# Minibinder substitutions against a HIT family hydrolase

The target is a HIT family hydrolase from Sphingomonadaceae.

Target sequence: MSLVGTYDPDNVFAKILRGELPCHRIWEDEDTLAFLDLFPQSPGHSLIIPKRGQARNLLDLDEASIAPLFRRAQMLMRVLVAELDPVGVQLLQFNGGDGGQSVFHVHVHLVPRFAGQALGIHAQQRGDPGELDAMAQRLRARIAQGEGGASEA

Starting binder sequence: MRKYKGYEDDEPTEEELEKFLENFKKIVKEYRKEGLEESYEFDIIVAYYSSVFYNHPKYEKEFEKILNE

Modelled complex:
Amino acid sequence: MSLVGTYDPDNVFAKILRGELPCHRIWEDEDTLAFLDLFPQSPGHSLIIPKRGQARNLLDLDEASIAPLFRRAQMLMRVLVAELDPVGVQLLQFNGGDGGQSVFHVHVHLVPRFAGQALGIHAQQRGDPGELDAMAQRLRARIAQGEGGASEA
Amino acid sequence: MRKYKGYEDDEPTEEELEKFLENFKKIVKEYRKEGLEESYEFDIIVAYYSSVFYNHPKYEKEFEKILNE
Repeated sequence: MSLVGTYDPDNVFAKILRGELPCHRIWEDEDTLAFLDLFPQSPGHSLIIPKRGQARNLLDLDEASIAPLFRRAQMLMRVLVAELDPVGVQLLQFNGGDGGQSVFHVHVHLVPRFAGQALGIHAQQRGDPGELDAMAQRLRARIAQGEGGASEA
Repeated sequence: MRKYKGYEDDEPTEEELEKFLENFKKIVKEYRKEGLEESYEFDIIVAYYSSVFYNHPKYEKEFEKILNE
């Protein structure tokens, strides 16, 4: 897949946004959807995608979507830190196949890192559905307790 | 299809599960017709459906049947 090209409306993340595919959802608002990566490099490995427009990667992303996307990444990073106590969090966004992009709907990765454990280079392993479901529930619960929801905890 | 905004509960209803199963059957048929069953994209699609049917025995059985036909 080239760095520049036509947006394919049948890509996996577009199908998720249309409700044709399910996901392990963490948060959704008018501008963004956040959900767990099915091939996690670490516990809590999350994805955030813009819902508006048809941007393949950052080259195509409408300027109005940039701030909402990063605002959500900040919120979710705080949630990941509060819930999982990582020693670091990577924020990654890839552009073009040779740049590491595999789904051509722009998305941001948040990858928690933990002490004493190197992340495996075999991040191609599918996450266990039960563990992913449990992780999504933990993150949603943390958000509801006040990291993003503001409701009485 | 149900969309959540800030909800704690994301458990699919019976109706939603039935719709997902219908969608899965349609997608599998399309990918088989096009010879795309070995694609990375198809593997991702299968993974997403496997996750939603997890711990729903009736739907897990139907999902496996469609996948393995």

All structures and all effects on binding described here are computed rather than measured.

## Round 1: Y7F and Y40E

Does the Y7F, Y40E variant bind more tightly or more loosely than the starting design?

Prediction: More tightly. Binder loop residue Y7 only grazes target R140, whereas F7 rests against R25, W27 and R140. In binder helix 2, Y40 brushes target S102, and E40 has no stable partner. Better ring packing may explain the gain, but neither substitution is tested alone. Both carry forward as the baseline.

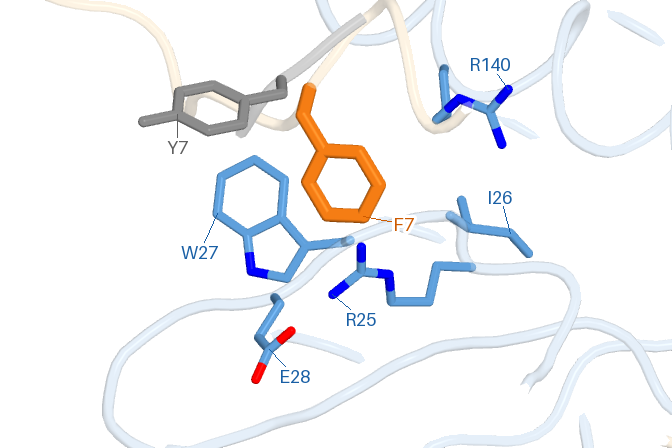
Y7F is shown with the old side chain gray, the new one orange, and target R25, I26, W27, E28 and R140 blue. Throughout, dashed lines are the polar contacts of just the one model drawn; the description keeps to bonds found in a majority of the models.

## Round 2: E41L

Does E41L weaken or strengthen binding?

Prediction: It weakens binding greatly. E41, in binder helix 2, lies at the edge of target D10, N11 and V12. With leucine, the binder cannot be placed reliably. Such faint original contacts do not explain so large a loss. The baseline keeps E41.

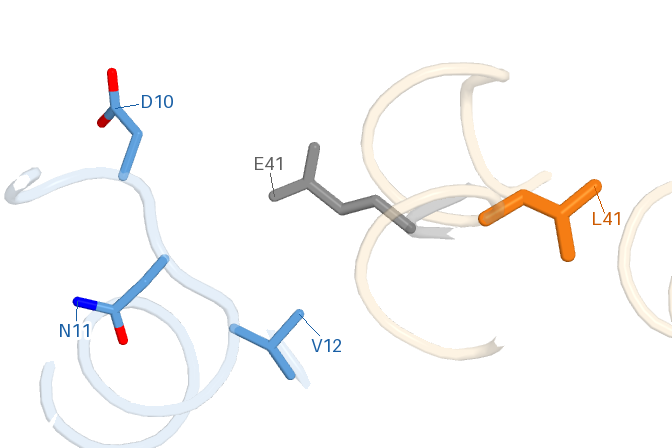
E41L is shown with target D10, N11 and V12.

## Round 3: D10M and A47W

Tighter or looser binding after D10M and A47W?

Prediction: Looser. In the binder's loop, M10 still meets target R25 and R140 but lacks aspartate's salt bridge to R25. In helix 2, A47 contacts target R126, while W47 also reaches L38, F39 and P129. Nearby, binder S50 loses its hydrogen bond to target R126, and binder S51 its packing with target H24. Lost charge or added bulk could be responsible. Neither substitution is kept.

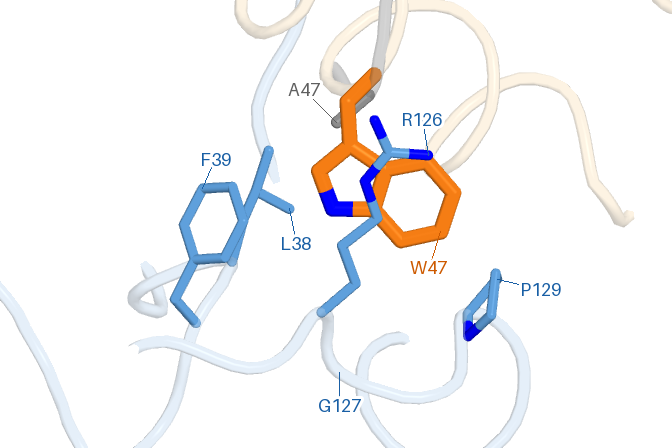
A47W is shown with target L38, F39, R126 and P129.

## Round 4: F20D

Does the F20D variant hold the target more tightly or more loosely than the baseline does?

Prediction: More loosely. F20, in binder helix 1, covers target E20, L21 and P22, but aspartate merely skims E20. The binder shifts, and its I45 leaves target L21, although new polar contacts form with target R25 and S102. A carboxylate probably suits neither the nonpolar patch nor the adjacent glutamate. F20 stays.

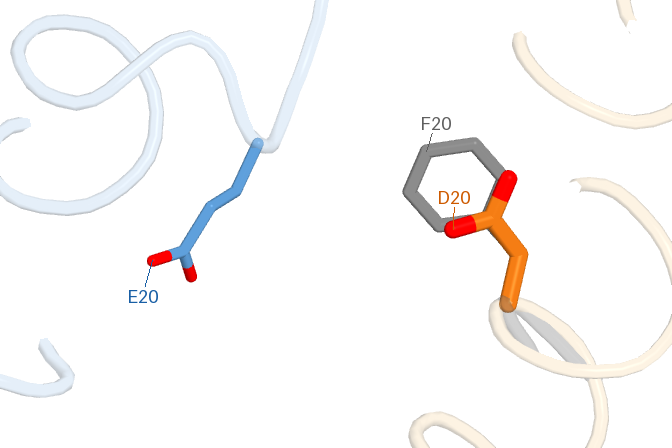
F20D is shown near target E20, with the old binder laid onto the new pose.

## Round 5: F7Y and Y48F

Do F7Y and Y48F together weaken or strengthen binding?

Prediction: They weaken it severely, and no dependable pose emerges. In the baseline, binder F7 sits against target R25, W27 and R140, while Y48, in binder helix 2, nestles among target V12, I16, P22, C23 and L38. The starting design accommodates Y7, which casts suspicion on removing the Y48 hydroxyl, but that change is not isolated. Both are dropped.

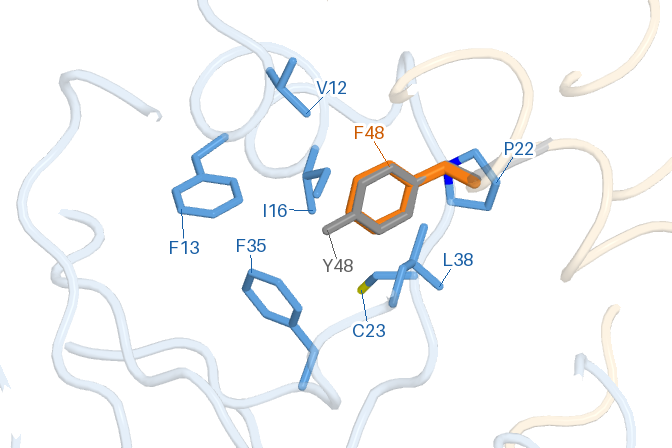
Y48F is shown with target V12, F13, I16, P22, C23, F35 and L38.

## Round 6: F7L

Tighter or looser binding after F7L?

Prediction: Looser. Leucine in this binder loop keeps contact with target R25 and makes a backbone hydrogen bond to R140, but gives up phenylalanine's packing with W27 and R140. A flat, nonpolar ring seems to span these target side chains better than a branched chain does. F7 stays.

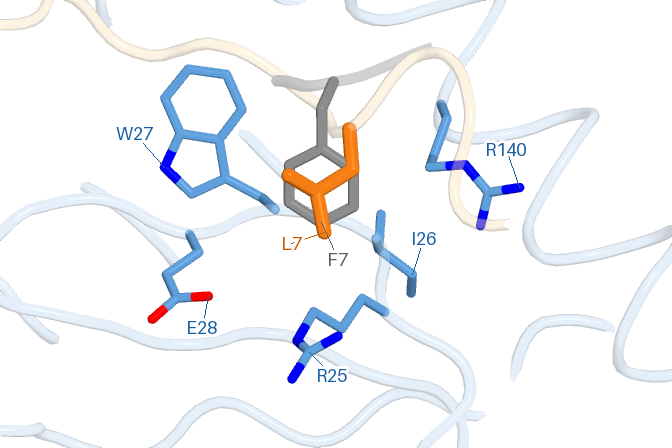
F7L is shown with target R25, W27 and R140.

## Round 7: Y49M

Compared with the baseline, does the Y49M variant bind more tightly or more loosely?

Prediction: More tightly. Methionine in binder helix 2 preserves tyrosine's contacts with target L21 and P22, though not its hydrogen bond to the E20 backbone. Binder F7 now reaches target I26 and binder Y48 reaches target F13, while binder S51 loses a hydrogen bond to target H24. The flexible side chain may let neighboring nonpolar groups settle closer. Y49M joins the baseline.

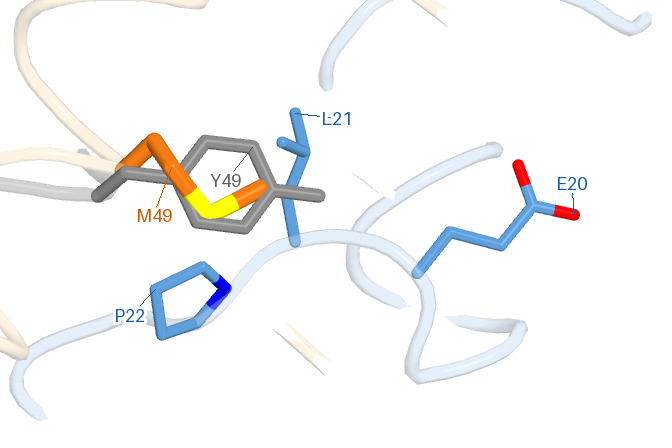
Y49M is shown with target E20, L21 and P22.

## Round 8: K3A

Does K3A weaken or strengthen binding?

Prediction: It weakens binding. Binder loop residue K3 lightly touches target Q145, G146 and E147. With alanine the pose moves, leaving A3 just within reach of target L17 and E28. Binder Y4 parts from target W27 and M75, and binder F7 from target I26, so the cost may be indirect. K3 stays.

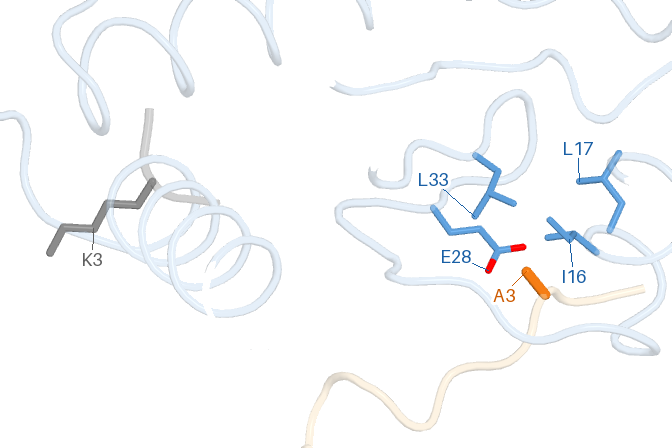
K3A is shown with target I16, L17, E28 and L33, with the old binder laid onto the new pose.

## Round 9: Y4E and F20H

Tighter or looser binding after Y4E and F20H?

Prediction: Much looser. Binder loop residue Y4 lies against target W27, M75 and E147, whereas E4 finds no lasting contact. In binder helix 1, H20 retains target P22 but loses E20 and L21. Binder F7 also slips off target R25 and I26, although binder S51 regains its hydrogen bond to target H24. Both substitutions plausibly cost nonpolar packing, in unknown shares. Neither is kept.

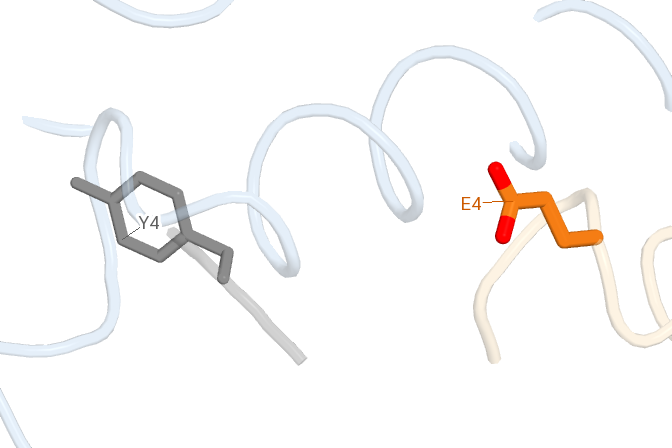
Y4E is shown with the old binder laid onto the new pose and no target residue close enough to draw.

## Round 10: K3R and I45L

Does the K3R, I45L variant bind more tightly or more loosely than the baseline?

Prediction: More loosely. In binder helix 2, L45 meets target K15 and L21, just as isoleucine does. In the loop, R3 trades lysine's glancing contacts around target G146 for others at W27, E28 and D29. Binder Y4 loses target M75, and binder F7 loses target I26 and W27. Even conservative changes can apparently disturb packing elsewhere, though either could be the cause. Both are dropped.

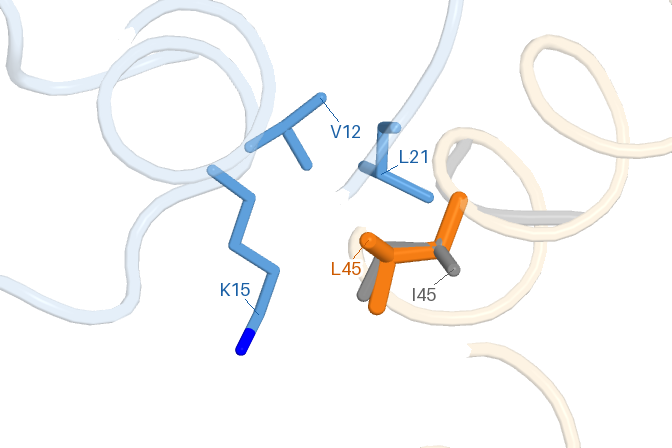
I45L is shown with target V12, K15 and L21.

## Round 11: D10K

Does D10K weaken or strengthen binding?

Prediction: It weakens binding. The binder's loop aspartate forms a salt bridge with target R25, while lysine has no consistent partner. Binder F7 also loses target I26, and binder E8 its backbone hydrogen bond to target R140. A positive charge is probably a poor match for these arginines. The baseline keeps D10.

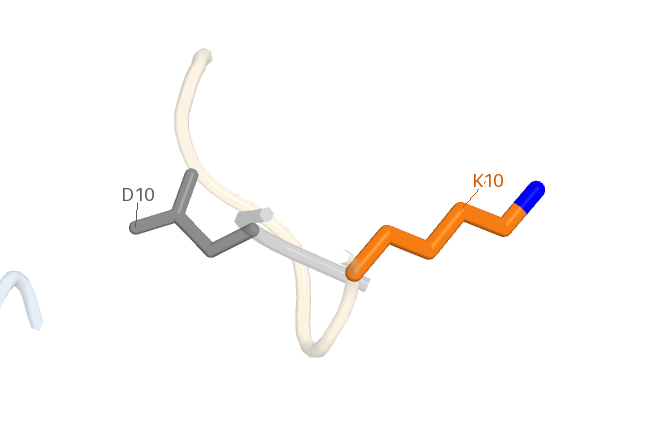
D10K is shown with the old binder laid onto the new pose and no target residue near enough to draw.

## Round 12: K3I and Y54L

Tighter or looser binding after K3I and Y54L?

Prediction: Looser. Binder I3 brushes target E28, D29 and E30 instead of the stretch around G146. In binder helix 2, Y54 covers target P129 and G130, but L54 reaches only P129. Hydrogen bonds to target R126 and R140 rearrange, and the binder's loop loses packing with target M75 and I26. Either site could account for the decline, and the baseline is unchanged.

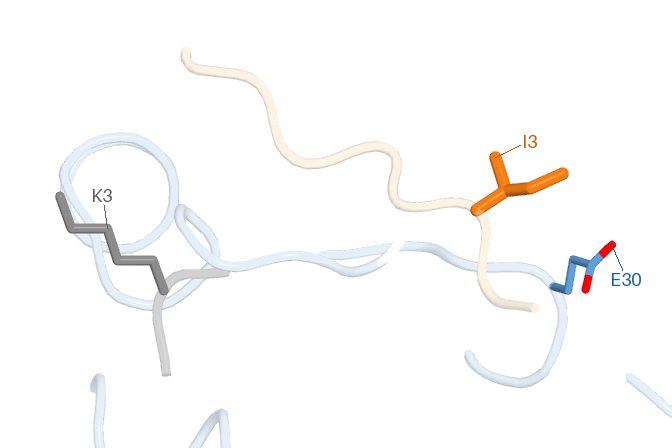
K3I is shown near target E30, with the old binder laid onto the new pose.

## Round 13: I44L

Does the I44L variant hold the target more tightly or more loosely than the baseline does?

Prediction: More tightly. I44, in binder helix 2, contacts target V12, and leucine reaches both V12 and F39. Leucine branches farther from the backbone, which may bring its methyl groups to the aromatic ring. Although binder F7 loses target I26, I44L joins the baseline.

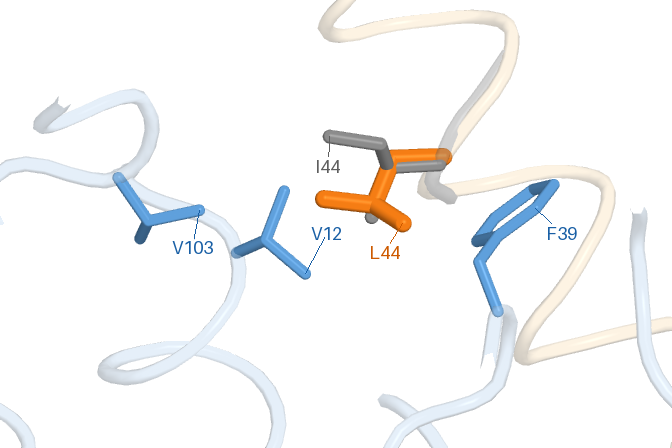
I44L is shown with target V12, F39 and V103.

## Round 14: E8L

Does E8L weaken or strengthen binding?

Prediction: It weakens binding. Binder loop residue E8 only grazes target R140, while L8 settles against target P22, C23 and H24 and forms a hydrogen bond between its backbone and that of C23. However, the binder shifts: its F7 leaves target R140, and its D9 replaces D10 in the salt bridge to target R25. The new contacts seem not to repay those displaced. E8 stays.

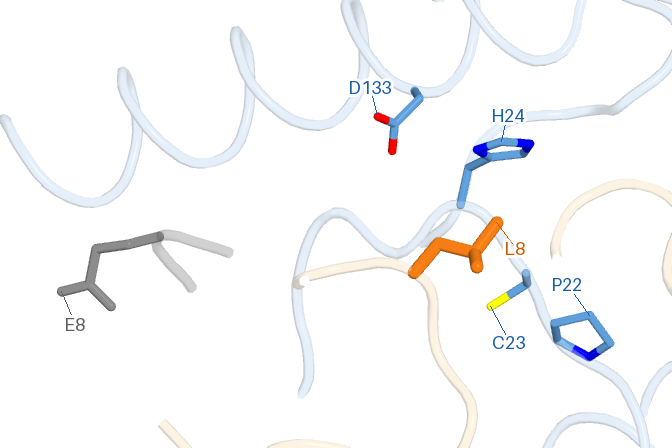
E8L is shown with target P22, C23, H24 and D133, with the old binder laid onto the new pose.

## Round 15: D10V

Tighter or looser binding after D10V?

Prediction: Far looser, with no trustworthy placement of the binder. Valine cannot reproduce the loop aspartate's salt bridge to target R25. That loss is shared with the methionine and lysine variants, suggesting that the negative charge matters, but the contacts do not explain why valine fares worst. The baseline keeps D10.

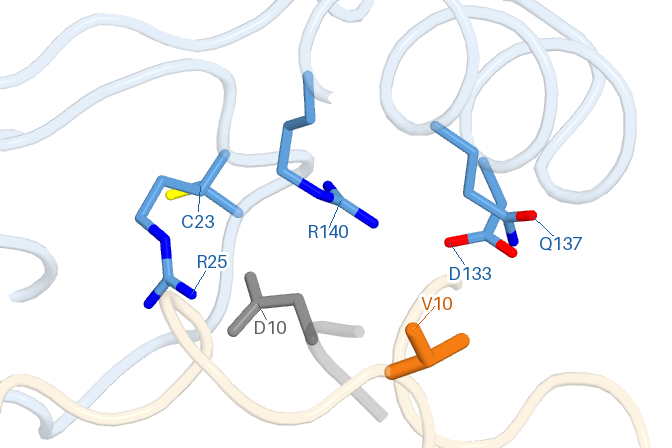
D10V is shown with target C23, R25, D133, Q137 and R140.

## Round 16: Y4H

Does the Y4H variant bind more tightly or more loosely than the baseline?

Prediction: Neither; it binds about as well. In this baseline, binder loop residue Y4 only skirts target W27, E28 and D29, while histidine leans against W27. The smaller ring may be an adequate stand-in, but it brings no clear gain, so Y4 stays.

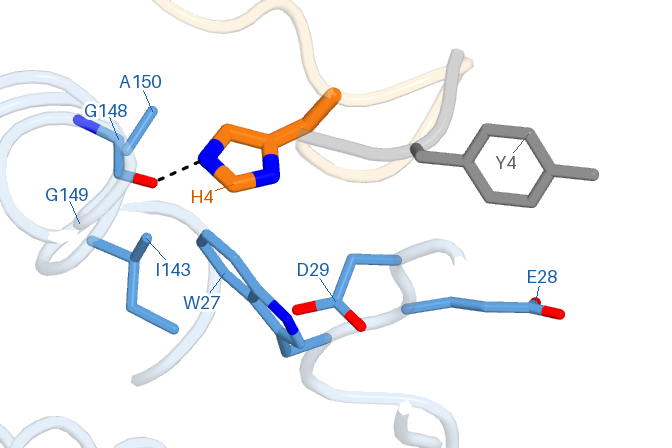
Y4H is shown with nearby target residues, including W27, E28 and D29.

## The final design

The best design combines Y7F, Y40E, I44L and Y49M. It has a confidently modelled interface and is predicted to bind far better than the start.

Final sequence: MRKYKGFEDDEPTEEELEKFLENFKKIVKEYRKEGLEESEEFDLIVAYMSSVFYNHPKYEKEFEKILNE

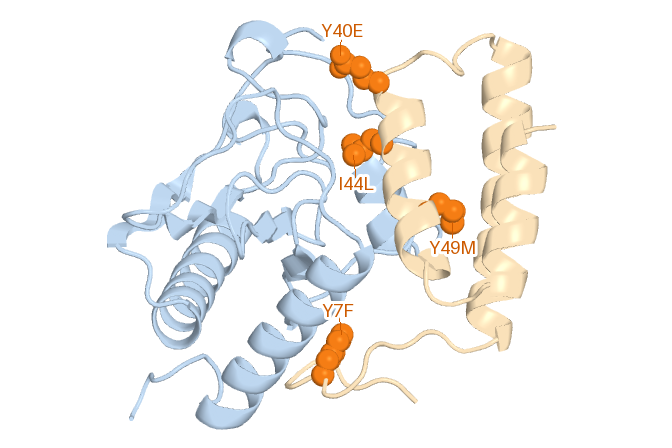
The final complex is shown with the target pale blue, the binder pale orange, and side chains that differ from the start as orange spheres.

## What this target wants from a binder

The predictions favor a largely nonpolar face on binder helix 2. L44 bridges target V12 and F39, while binder Y48 sits among target V12, F13, I16, C23, F35 and L38. Binder I45, M49 and V52, with F20 from helix 1, cover the target's L21 and P22 patch. Shape appears to matter here, with leucine preferred to isoleucine at 44 and methionine to tyrosine at 49.

Polar contacts border this face. Binder S50 and S51 form hydrogen bonds to target R126, binder S51 to target H24, and binder Y54 to target D133. In the binder's loop, the predictions favor phenylalanine at 7, against target R25 and R140, and aspartate at 10, paired with R25.

They disfavor a carboxylate at binder position 20, loss of the negative charge at 10, and leucine at 7, 8 or 41. Binder K3, E8 and E41 are best retained despite their sparse contacts, as is Y48, though it is never changed alone. Extra local packing is no guarantee of better predicted binding, especially when it displaces contacts elsewhere.